# Antibody Fv substitutions against a GNAT family N-acetyltransferase

The target is a GNAT family N-acetyltransferase from Pseudomonadota: MAAAAEQLTFARCDMGEVWHLLKAARTERVKTNPAETLDQLMARGEAFKVVLDGEIVGAYLLEVHGPEVWILLAGGKAPVDLAHYGLAMIESQAQEFDSIGFQTRRPGLIKKAKRAGFEVAAVVMRKRLR

The starting Fv, numbered sequentially along each chain: VH: EVQLVESGGGLVQPGGSLRLSCAASGFTFRVSRMHWVRQAPGKGLEWVAGINIRNGDTYYADSVKGRFTISADTSKNTAYLQMNSLRAEDTAVYYCARPLGLFEKAIKYWGQGTLVTVSS VL: DIQMTQSPSSLSASVGDRVTITCRASQFGYTSFLAWYQQKPGKAPKLLIYGADGLASGVPSRFSGSGSGTDFTLTISSLQPEDFATYYCQQYYNGPYTFGQGTKVEIK

Predicted starting complex, target first:
Amino acid sequence: MAAAAEQLTFARCDMGEVWHLLKAARTERVKTNPAETLDQLMARGEAFKVVLDGEIVGAYLLEVHGPEVWILLAGGKAPVDLAHYGLAMIESQAQEFDSIGFQTRRPGLIKKAKRAGFEVAAVVMRKRLR
Amino acid sequence: EVQLVESGGGLVQPGGSLRLSCAASGFTFRVSRMHWVRQAPGKGLEWVAGINIRNGDTYYADSVKGRFTISADTSKNTAYLQMNSLRAEDTAVYYCARPLGLFEKAIKYWGQGTLVTVSS
Amino acid sequence: DIQMTQSPSSLSASVGDRVTITCRASQFGYTSFLAWYQQKPGKAPKLLIYGADGLASGVPSRFSGSGSGTDFTLTISSLQPEDFATYYCQQYYNGPYTFGQGTKVEIK
């Protein structure tokens, strides 16, 4: 029916429903945090599906880090700006916390996040030895 | 297993006070949210109060604001509802309740309820 | 405050019927923070649907939810005798987290 951006629904789900979307997003996460395994990430946090017209088009995983909510993984593809609407939803889900945070190496996502009011809090430096 | 057990209900006169308790187990209480929901005889559900235990924030329905106080004691894993200046319309079964998760706030877990009767 | 209005207030239906209950919020709710509950006499409510369309664990697949914004629907695809109950919607977008007035479903 209507595919307006406000027709997205967000719901808690079992990890198995969205695993393929979150597994794909792990590739970027591993580059940032090489000690983490998929099994460790799948045992953490709460998983959410993003639904458009009855189809799962995105997913994300949220975890509490003290006064902050972390977006551990996020993935998906749709004809709407999932990052924009997803971040807005997560802000609403985390409104009683001091902040929300995530890690990325993607310049485009960094630019979108800055427009949404995020700031760069840290830079991870890595030197390969092999 | 999540368990919620209410206690403290009973008969009380108008203008009186009563404290309800909700003993909780099976989850990490100190970072949870808890709610009280009531149901007058033959009537629908009414959300009464909520607490975010992590930061101590409390929220109340207009019908009880200023008269009821929700609180939590993390050393006892127990939430409380202190009800003062009770009125006949406060007569209800009171449920304590907990959301499904930290970020999915639909209420999954309910106690058995405790009856509060306010009458002369 | 967001007010929740259910329709109908009550209905009678036969076993096997498709039953539809609607819930309207007085204000636009971001991201479908809406739940449906079933309550039988003398029992605590039971969560059926969360996030407008998420089926709760242990709930039969004949129950489904849909909608977004201000208009939401609970559907029972084939009514069973154990579905005789009162159904409530609840918004949990903004406090106070208000319930609808309830819909009593009676078996014809």
């Amino acid at each position: 029916m209507a595919a307006a951006a406000e027709q997205l629904t967000f719901a808690r789900c079992d990890m198995g429903e969205v695993w393929h979307l979150l597994k794909a997003a792990r590739t970027e996460r591993v580059k940032t945090n090489p000690a983490e395994t998929l099994d460790q990430l799948m045992a953490r946090g709460e998983a959410f599906k993003v639904v458009l017209d009855g189809e799962i088009v995105g997913a994300y995983l949220l975890e509490v880090h003290g006064p902050e909510v972390w977006i551990l993984l996020a993935g998906g593809k749709a004809p709407v700006d999932l990052a924009h609407y997803g971040l807005a939803m997560i802000e609403s889900q985390a409104q009683e916390f001091d902040s929300i945070g995530f890690q990325t190496r993607r310049p485009g996502l960094i630019k979108k996040a800055k427009r949404a009011g995020f700031e760069v809090a840290a830079v991870v430096m890595r030197k390969r030895l092999r | 297993e999540v368990q919620l057990v209410e206690s403290g209900g009973g008969l009380v006169q108008p203008g009186g006070s009563l404290r309800l308790s909700c003993a909780a187990s099976g989850f990490t209480f100190r970072v949870s949210r808890m709610h009280w929901v009531r149901q007058a005889p033959g009537k629908g559900l009414e959300w009464v109060a909520g607490i975010n235990i992590r930061n101590g924030d409390t929220y109340y329905a207009d019908s009880v604001k200023g008269r009821f106080t929700i609180s939590a004691d993390t050393s006892k894993n127990t939430a409380y509802l202190q009800m003062n200046s009770l009125r006949a319309e406060d007569t209800a079964v009171y449920y304590c309740a907990r959301p499904l998760g930290l970020f999915e706030k639909a209420i999954k877990y309910w106690g058995q309820g405790t009856l509060v009767t306010v009458s002369s | 405050d967001i007010q929740m209005t259910q329709s109908p207030s009550s209905l009678s239906a036969s076993v096997g019927d498709r039953v539809t209950i609607t819930c309207r919020a007085s204000q636009f709710g971001y991201t479908s923070f809406l739940a449906w509950y079933q309550q039988k006499p003398g029992k605590a409510p039971k969560l059926l649907i969360y996030g407008a369309d998420g089926l709760a664990s242990g709930v039969p697949s004949r129950f489904s939810g849909s909608g977004s914004g201000t208009d939401f629907t609970l559907t029972i695809s084939s009514l069973q005798p154990e579905d005789f109950a009162t159904y409530y919607c609840q918004q949990y977008y903004n406090g106070p987290y208000t319930f609808g007035q309830g819909t009593k479903v009676e078996i014809k």

All structures and binding changes here are computed predictions, unconfirmed by measurement.

## Heavy-chain R33V + L100G + light-chain G95N

How do these three CDR substitutions compare with the starting design, our first reference? The modelled interaction gets weaker. In the reference, heavy-chain Arg33 forms a salt bridge with target Glu96, heavy-chain Leu100 rests against target Arg12, and light-chain Gly95 has no stable contact. Valine cannot pair with a charge and glycine offers no side chain, but the variant has no reliable pose, so the cause is uncertain.

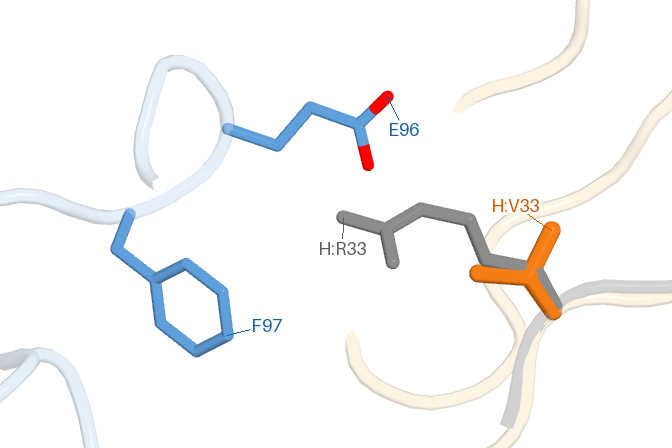
Heavy-chain R33V, overlaid on the reference pose near target Glu96 and Phe97, with the old side chain gray, the new one orange and target residues blue. Here and below, any dashes link polar atoms that lie close in one sampled model; the text follows the consensus of the predictions, so the two can differ.

## Heavy-chain L100I + light-chain Y50W + G51L

What happens with more bulk around CDR-L2 and an isoleucine in CDR-H3? The combination is predicted to be harmful. Heavy-chain Leu100 and light-chain framework Tyr50 both lie against target Arg12, with Tyr50 also hydrogen-bonding to its backbone. Light-chain Gly51 grazes target Thr9 to Ala11. Larger side chains may crowd this strand, though the model cannot place the variant with confidence.

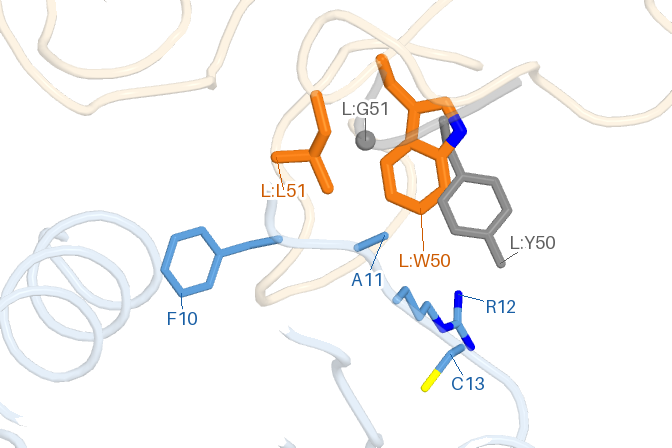
Light-chain G51L + Y50W beside target Phe10, Ala11 and Arg12.

## Heavy-chain R54D + K105P + light-chain D53Q

How does the Fv respond to three changes of charge? Its modelled interaction weakens. In the reference, heavy-chain Arg54 leans on target Phe97, heavy-chain Lys105 skims target Gln93 and Gln95, and light-chain Asp53 hydrogen-bonds to target Thr9. Aspartate may be unwelcome beside an acidic target loop, and proline could distort CDR-H3, but no dependable pose supports either idea.

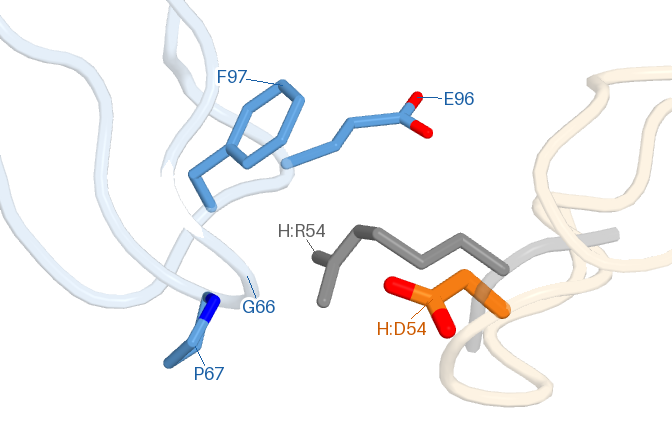
Heavy-chain R54D near target Pro67, Glu96 and Phe97.

## Heavy-chain N52G + E104D + light-chain T31S

What does trimming three polar side chains do? The prediction is a weaker interaction. Heavy-chain Asn52 hydrogen-bonds to target Glu96, which a glycine's missing side chain cannot do. Heavy-chain Glu104 lies against target Arg12 and Phe48, while light-chain Thr31 has no lasting contact. Lost reach is a plausible cause, although the variant's placement is uncertain.

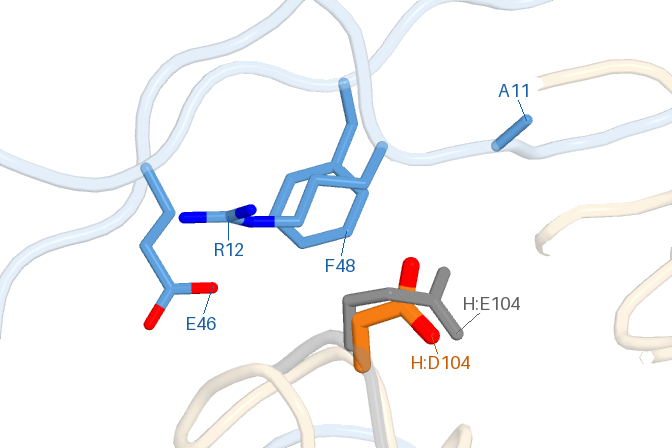
Heavy-chain E104D near target Arg12, Glu46 and Phe48.

## Heavy-chain G101H + F103N + light-chain F33E

What if two phenylalanines turn polar and a CDR-H3 glycine becomes histidine? This is predicted to be harmful. Heavy-chain Phe103 nestles among target Glu46, Phe48, Leu62, Val64, Val69 and Gln93, and its neighbor Gly101 only brushes Glu46. Light-chain Phe33 covers target Met89 and Gln93. Polar replacements probably suit these largely hydrophobic surfaces poorly, but the variant yields no trustworthy pose.

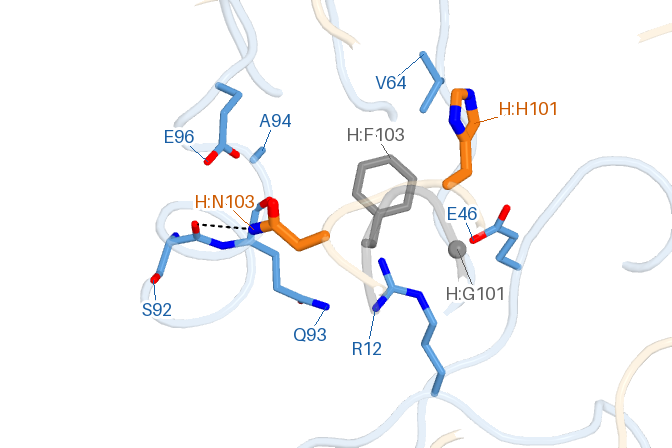
Heavy-chain F103N + G101H near target Glu46, Val64 and Gln93.

## Heavy-chain Y59G + K105Y + light-chain Y97W

How does redistributing aromatic rings affect the complex? The modelled interaction gets weaker. In the reference, heavy-chain Tyr59 just reaches target Glu96, heavy-chain Lys105 skims target Gln93 and Gln95, and light-chain Tyr97 makes no consistent contact. These faint contacts do not explain the result, and the variant cannot be placed reliably.

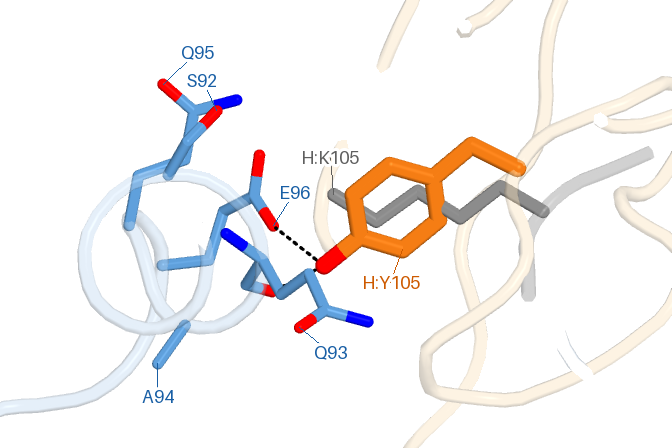
Heavy-chain K105Y beside target Gln93, Gln95 and Glu96.

## Heavy-chain R33V + light-chain Y30N + T31S

What comes of smaller side chains in CDR-H1 and CDR-L1? Together they are predicted to be harmful. Valine cannot keep the salt bridge from heavy-chain Arg33 to target Glu96, and asparagine lacks the ring that light-chain Tyr30 lays on target Met89. Light-chain Thr31 has no stable contact to lose. With no convincing pose, the effects cannot be separated.

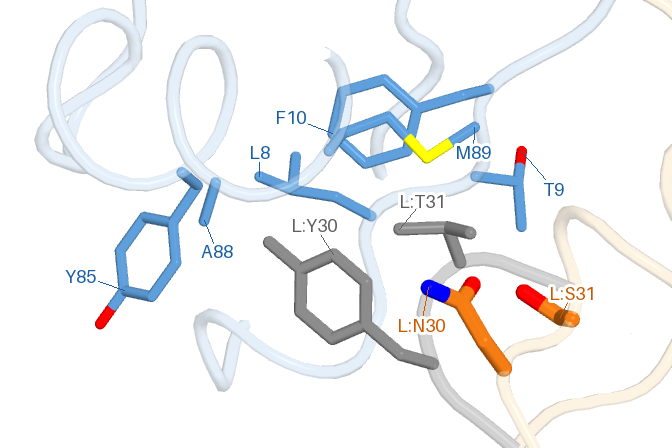
Light-chain T31S + Y30N, overlaid on the reference pose near target Leu8, Phe10 and Met89.

## Heavy-chain N55K + light-chain A56D + G95N

What does a CDR-H2 lysine do alongside two polar light-chain substitutions? The modelled interaction gets stronger. Heavy-chain Asn55 hydrogen-bonds to the backbone of target Glu96, whereas Lys55 bonds to that of Phe97. Neither light-chain position has a steady contact before or after.

Elsewhere in the heavy chain, Arg54 gains a salt bridge with target Asp98, and Arg33 and Lys105 gain hydrogen bonds to target Gln95 and the Gln93 backbone. Asn52 loses its bond to target Glu96, and Leu102 and Phe103 lose backbone bonds to target Glu46. Positive charge may suit the acidic loop, though no substitution is tested alone. All three carry forward as the new reference.

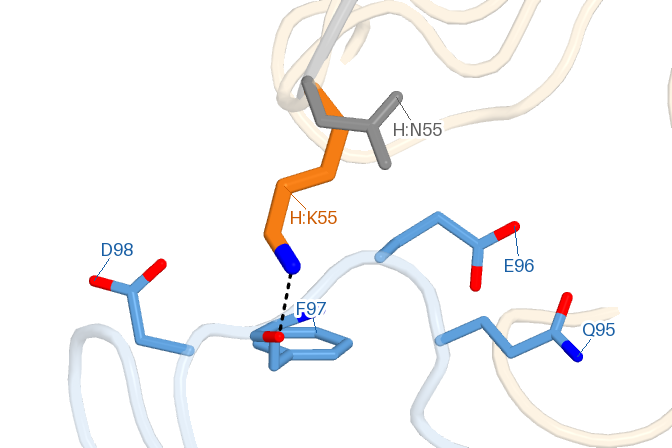
Heavy-chain N55K near target Glu96, Phe97 and Asp98, with the previous binder overlaid on the new pose.

## Heavy-chain V31D + R33A + light-chain G54F

What follows from remodelling CDR-H1 while adding a ring to CDR-L2? The modelled interaction becomes much stronger. Light-chain Gly54 has no stable contact, but Phe54 spreads across target Thr9, Ala11, Lys49 and Val51, a strand surface whose nonpolar groups plausibly suit a ring. Heavy-chain Asp31 and Ala33 make no steady contacts, giving up Val31's faint touch on target Glu96 and Arg33's bonds to Gln95 and Glu96.

The pose also shifts. Heavy-chain Lys55 trades its backbone bond for packing on target Pro67 and a salt bridge with Asp98, which heavy-chain Arg54 relinquishes. Heavy-chain Tyr59 settles against target Glu96 as Asn52 withdraws. The Arg33 salt bridge thus appears dispensable here, but credit belongs to the whole set, which becomes the reference.

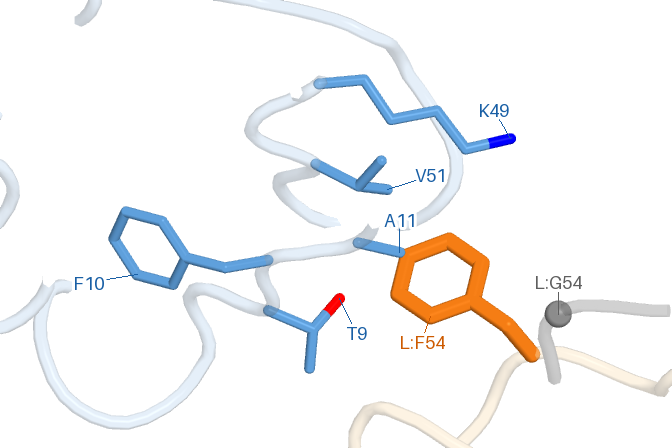
Light-chain G54F beside target Thr9, Ala11, Lys49 and Val51.

## Heavy-chain N52G + light-chain D53S + N94D

How do two shorter side chains and a CDR-L3 acid fare? They are predicted to be very harmful. Light-chain Ser53 loses Asp53's hydrogen bond and packing with target Thr9, perhaps for lack of reach. Light-chain Asp94 loses a faint touch on target Gln95, and heavy-chain position 52 stays marginal. Heavy-chain Lys55 leaves target Pro67 and Asp98 for Glu96, which Tyr59 stops packing against, so both chains are affected.

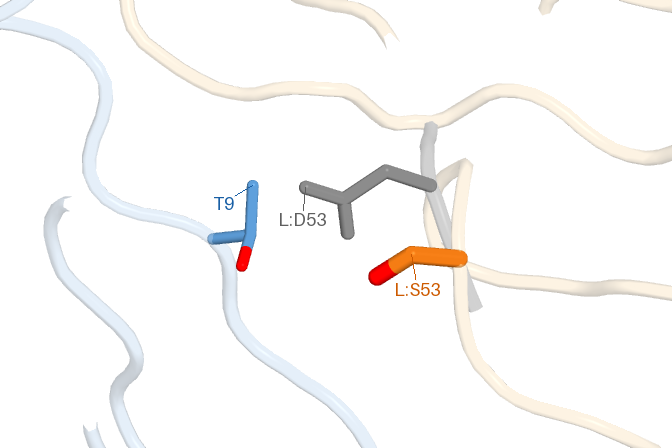
Light-chain D53S near target Thr9.

## Light-chain T31Y + F33I + Y50W

What happens when the light chain's rings are rearranged? The modelled interaction gets much weaker. Where Thr31 hardly meets target Met89, Tyr31 covers Phe10, Ala88 and Met89 and bonds to the Tyr85 backbone. Trp50 adds target Arg12 to Tyr50's contact with Ala11. However, Ile33 keeps only Met89 from Phe33's patch of target Phe10, Met89, Ser92 and Gln93, and light-chain Tyr30 loses its Glu6 contact and Leu8 bond. The new contacts seemingly fail to compensate.

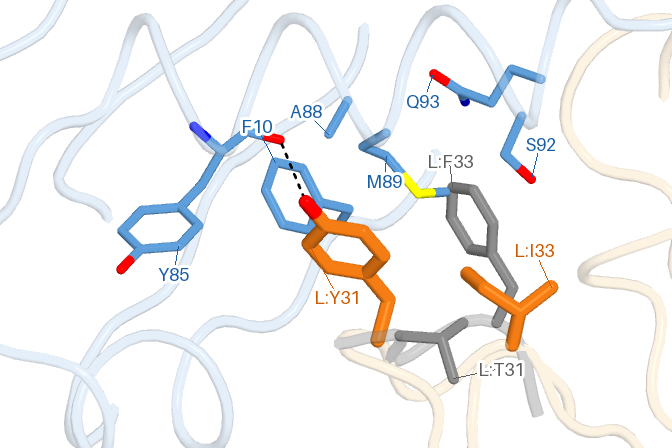
Light-chain T31Y + F33I near target Phe10, Tyr85, Met89 and Gln93.

## Light-chain T31S + F33N + Y93R

What if polar side chains replace two light-chain rings and Thr31 shrinks? A large loss of binding is predicted. Asn33 merely grazes target Met89 and Ser92, and Ser31 has no steady contact. Arg93 retains bonds to target Ser92 and Gln95 but loses Tyr93's packing on Met89. Light-chain Tyr30 and Ser32 also lose bonds to the backbone of target Leu8 and Phe10. The helix around Met89 appears to prefer aromatic cover.

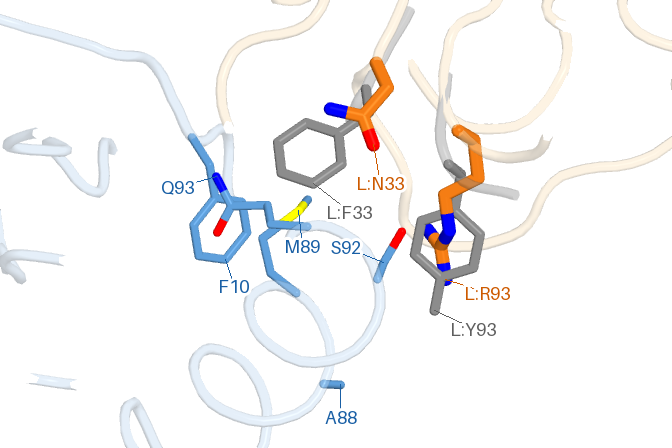
Light-chain Y93R + F33N near target Phe10, Met89 and Ser92.

## Heavy-chain N52G + I53L + light-chain Y30D

How does an acid in CDR-L1 combine with two CDR-H2 substitutions? The modelled interaction weakens sharply, and no reliable pose emerges. In the reference, light-chain Tyr30 lies against target Ala5, Glu6, Leu8 and Met89 and bonds to the Leu8 backbone. Aspartate lacks that broad surface and could repel Glu6. This seems the likeliest cause, since heavy-chain Asn52 only skims target Glu96 and Phe97 and Ile53 makes no stable contact.

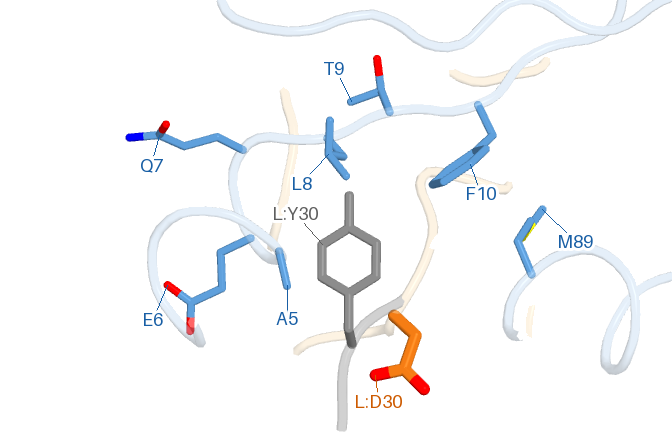
Light-chain Y30D near target Ala5, Glu6, Leu8 and Met89.

## Light-chain Y30S + D53S + Y93Q

What do neutral polar residues achieve across the three light-chain CDRs? The prediction is a far weaker interaction. Ser30 keeps none of Tyr30's contacts, Ser53 lets go of target Thr9, and Gln93 retains only a backbone bond to target Gln95. Light-chain Tyr50 gains a bond to the target Arg12 backbone, but heavy-chain Lys55, Glu104 and Lys105 each lose a contact. Removing both rings probably loosens the wider interface.

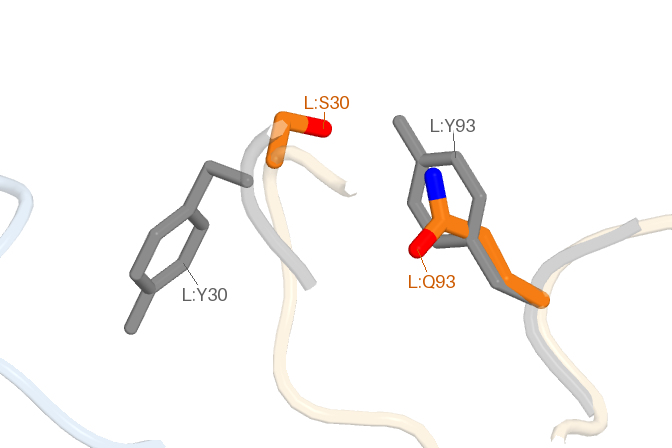
Light-chain Y30S + Y93Q, with the previous binder overlaid on the new pose and no target residue close enough to draw.

## Heavy-chain K105R + light-chain Y30K + Y92R

How does added positive charge fare at these positions? It is predicted to be strongly harmful. Heavy-chain Arg105 bonds to the backbone of target Ser92 and Gln93 but lacks Lys105's salt bridge with Glu96. Light-chain Lys30 makes no steady contact despite the acidic target Glu6 at Tyr30's site, suggesting that the ring matters more than charge. Light-chain Arg92 loses Tyr92's faint touch on target Ser92.

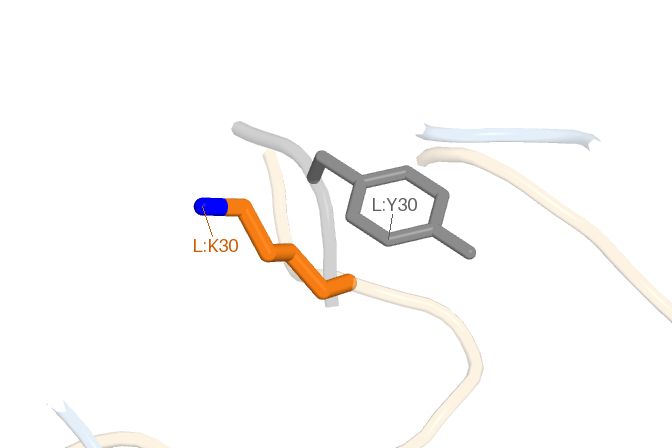
Light-chain Y30K, with the previous binder overlaid on the new pose and no target residue near enough to show.

## Heavy-chain Y59F + light-chain S32T + Y93W

What do three conservative substitutions do? The modelled interaction gets much weaker. Heavy-chain Phe59 still lies on target Glu96 but, lacking Tyr59's hydroxyl, loses the bond to its backbone. Light-chain Thr32 stays against target Thr9 without Ser32's bond to the Phe10 backbone. Light-chain Trp93 keeps its backbone bonds yet stops packing on target Met89 and Ser92, while Tyr30 moves from target Glu6 and Leu8 toward Tyr85. Exact shape and hydroxyl placement seem to matter.

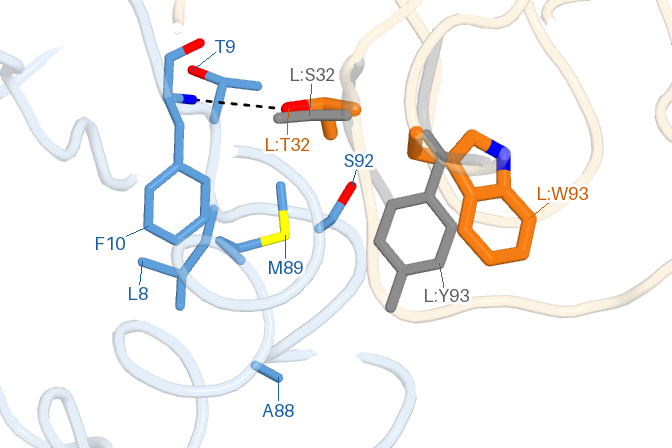
Light-chain Y93W + S32T near target Thr9, Phe10, Met89 and Ser92.

## Heavy-chain E104D + A106V + light-chain Y30S

What happens when two modest CDR-H3 changes accompany a CDR-L1 serine? Predicted binding falls steeply. Heavy-chain Asp104 touches target Arg12 and Phe48 but loses Glu104's bond to the Arg12 backbone, and position 106 has no stable contact either way. Light-chain Ser30 again forfeits Tyr30's contacts. Light-chain Phe33, Tyr50 and Asp53 each lose one too, consistent with Tyr30 steadying its neighbors.

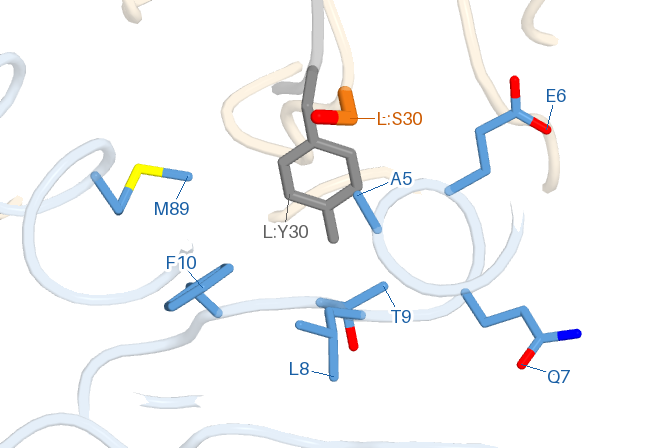
Light-chain Y30S near target Ala5, Glu6, Leu8 and Met89.

## The resulting design and what the target favors

The best design carries heavy-chain V31D + R33A + N55K and light-chain G54F + A56D + G95N. Its interface is confidently modelled, and it is predicted to bind far more strongly than the starting Fv.

Its sequence is: VH: EVQLVESGGGLVQPGGSLRLSCAASGFTFRDSAMHWVRQAPGKGLEWVAGINIRKGDTYYADSVKGRFTISADTSKNTAYLQMNSLRAEDTAVYYCARPLGLFEKAIKYWGQGTLVTVSS VL: DIQMTQSPSSLSASVGDRVTITCRASQFGYTSFLAWYQQKPGKAPKLLIYGADFLDSGVPSRFSGSGSGTDFTLTISSLQPEDFATYYCQQYYNNPYTFGQGTKVEIK

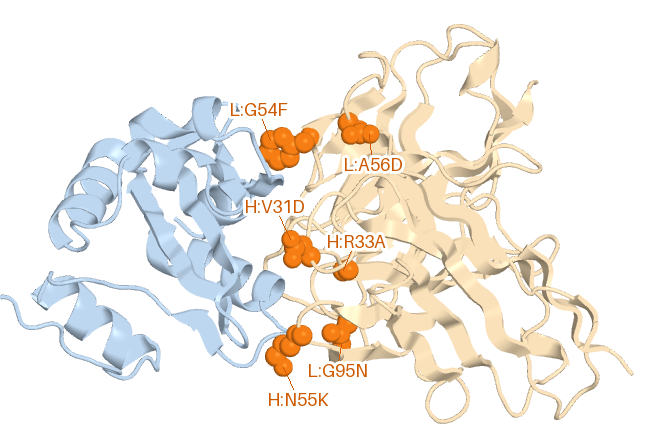
The whole final complex, with the target pale blue, the binder pale orange and side chains that differ from the start as orange spheres.

The predictions favor aromatic side chains on the target's nonpolar patches. Heavy-chain Phe103 sits among target Phe48, Leu62, Val64, Val69 and Phe97. Light-chain Tyr30, Phe33 and Tyr93 surround target Met89, and light-chain Phe54 covers the strand surface from Thr9 to Val51.

Around these rings, the models favor well-placed polar groups. Heavy-chain Lys55 and Lys105 pair with target Asp98 and Glu96, and heavy-chain Tyr59 and light-chain Asn95 and Tyr97 also hydrogen-bond to Glu96. Light-chain Ser32 and Asp53 and heavy-chain Glu104 bond along the target strand from Thr9 to Arg12.

The predictions argue against replacing the rings with small or charged residues, shortening the strand's polar partners, or assuming that a similar side chain will fit. Because every variant combines substitutions, these preferences for individual positions remain inferences.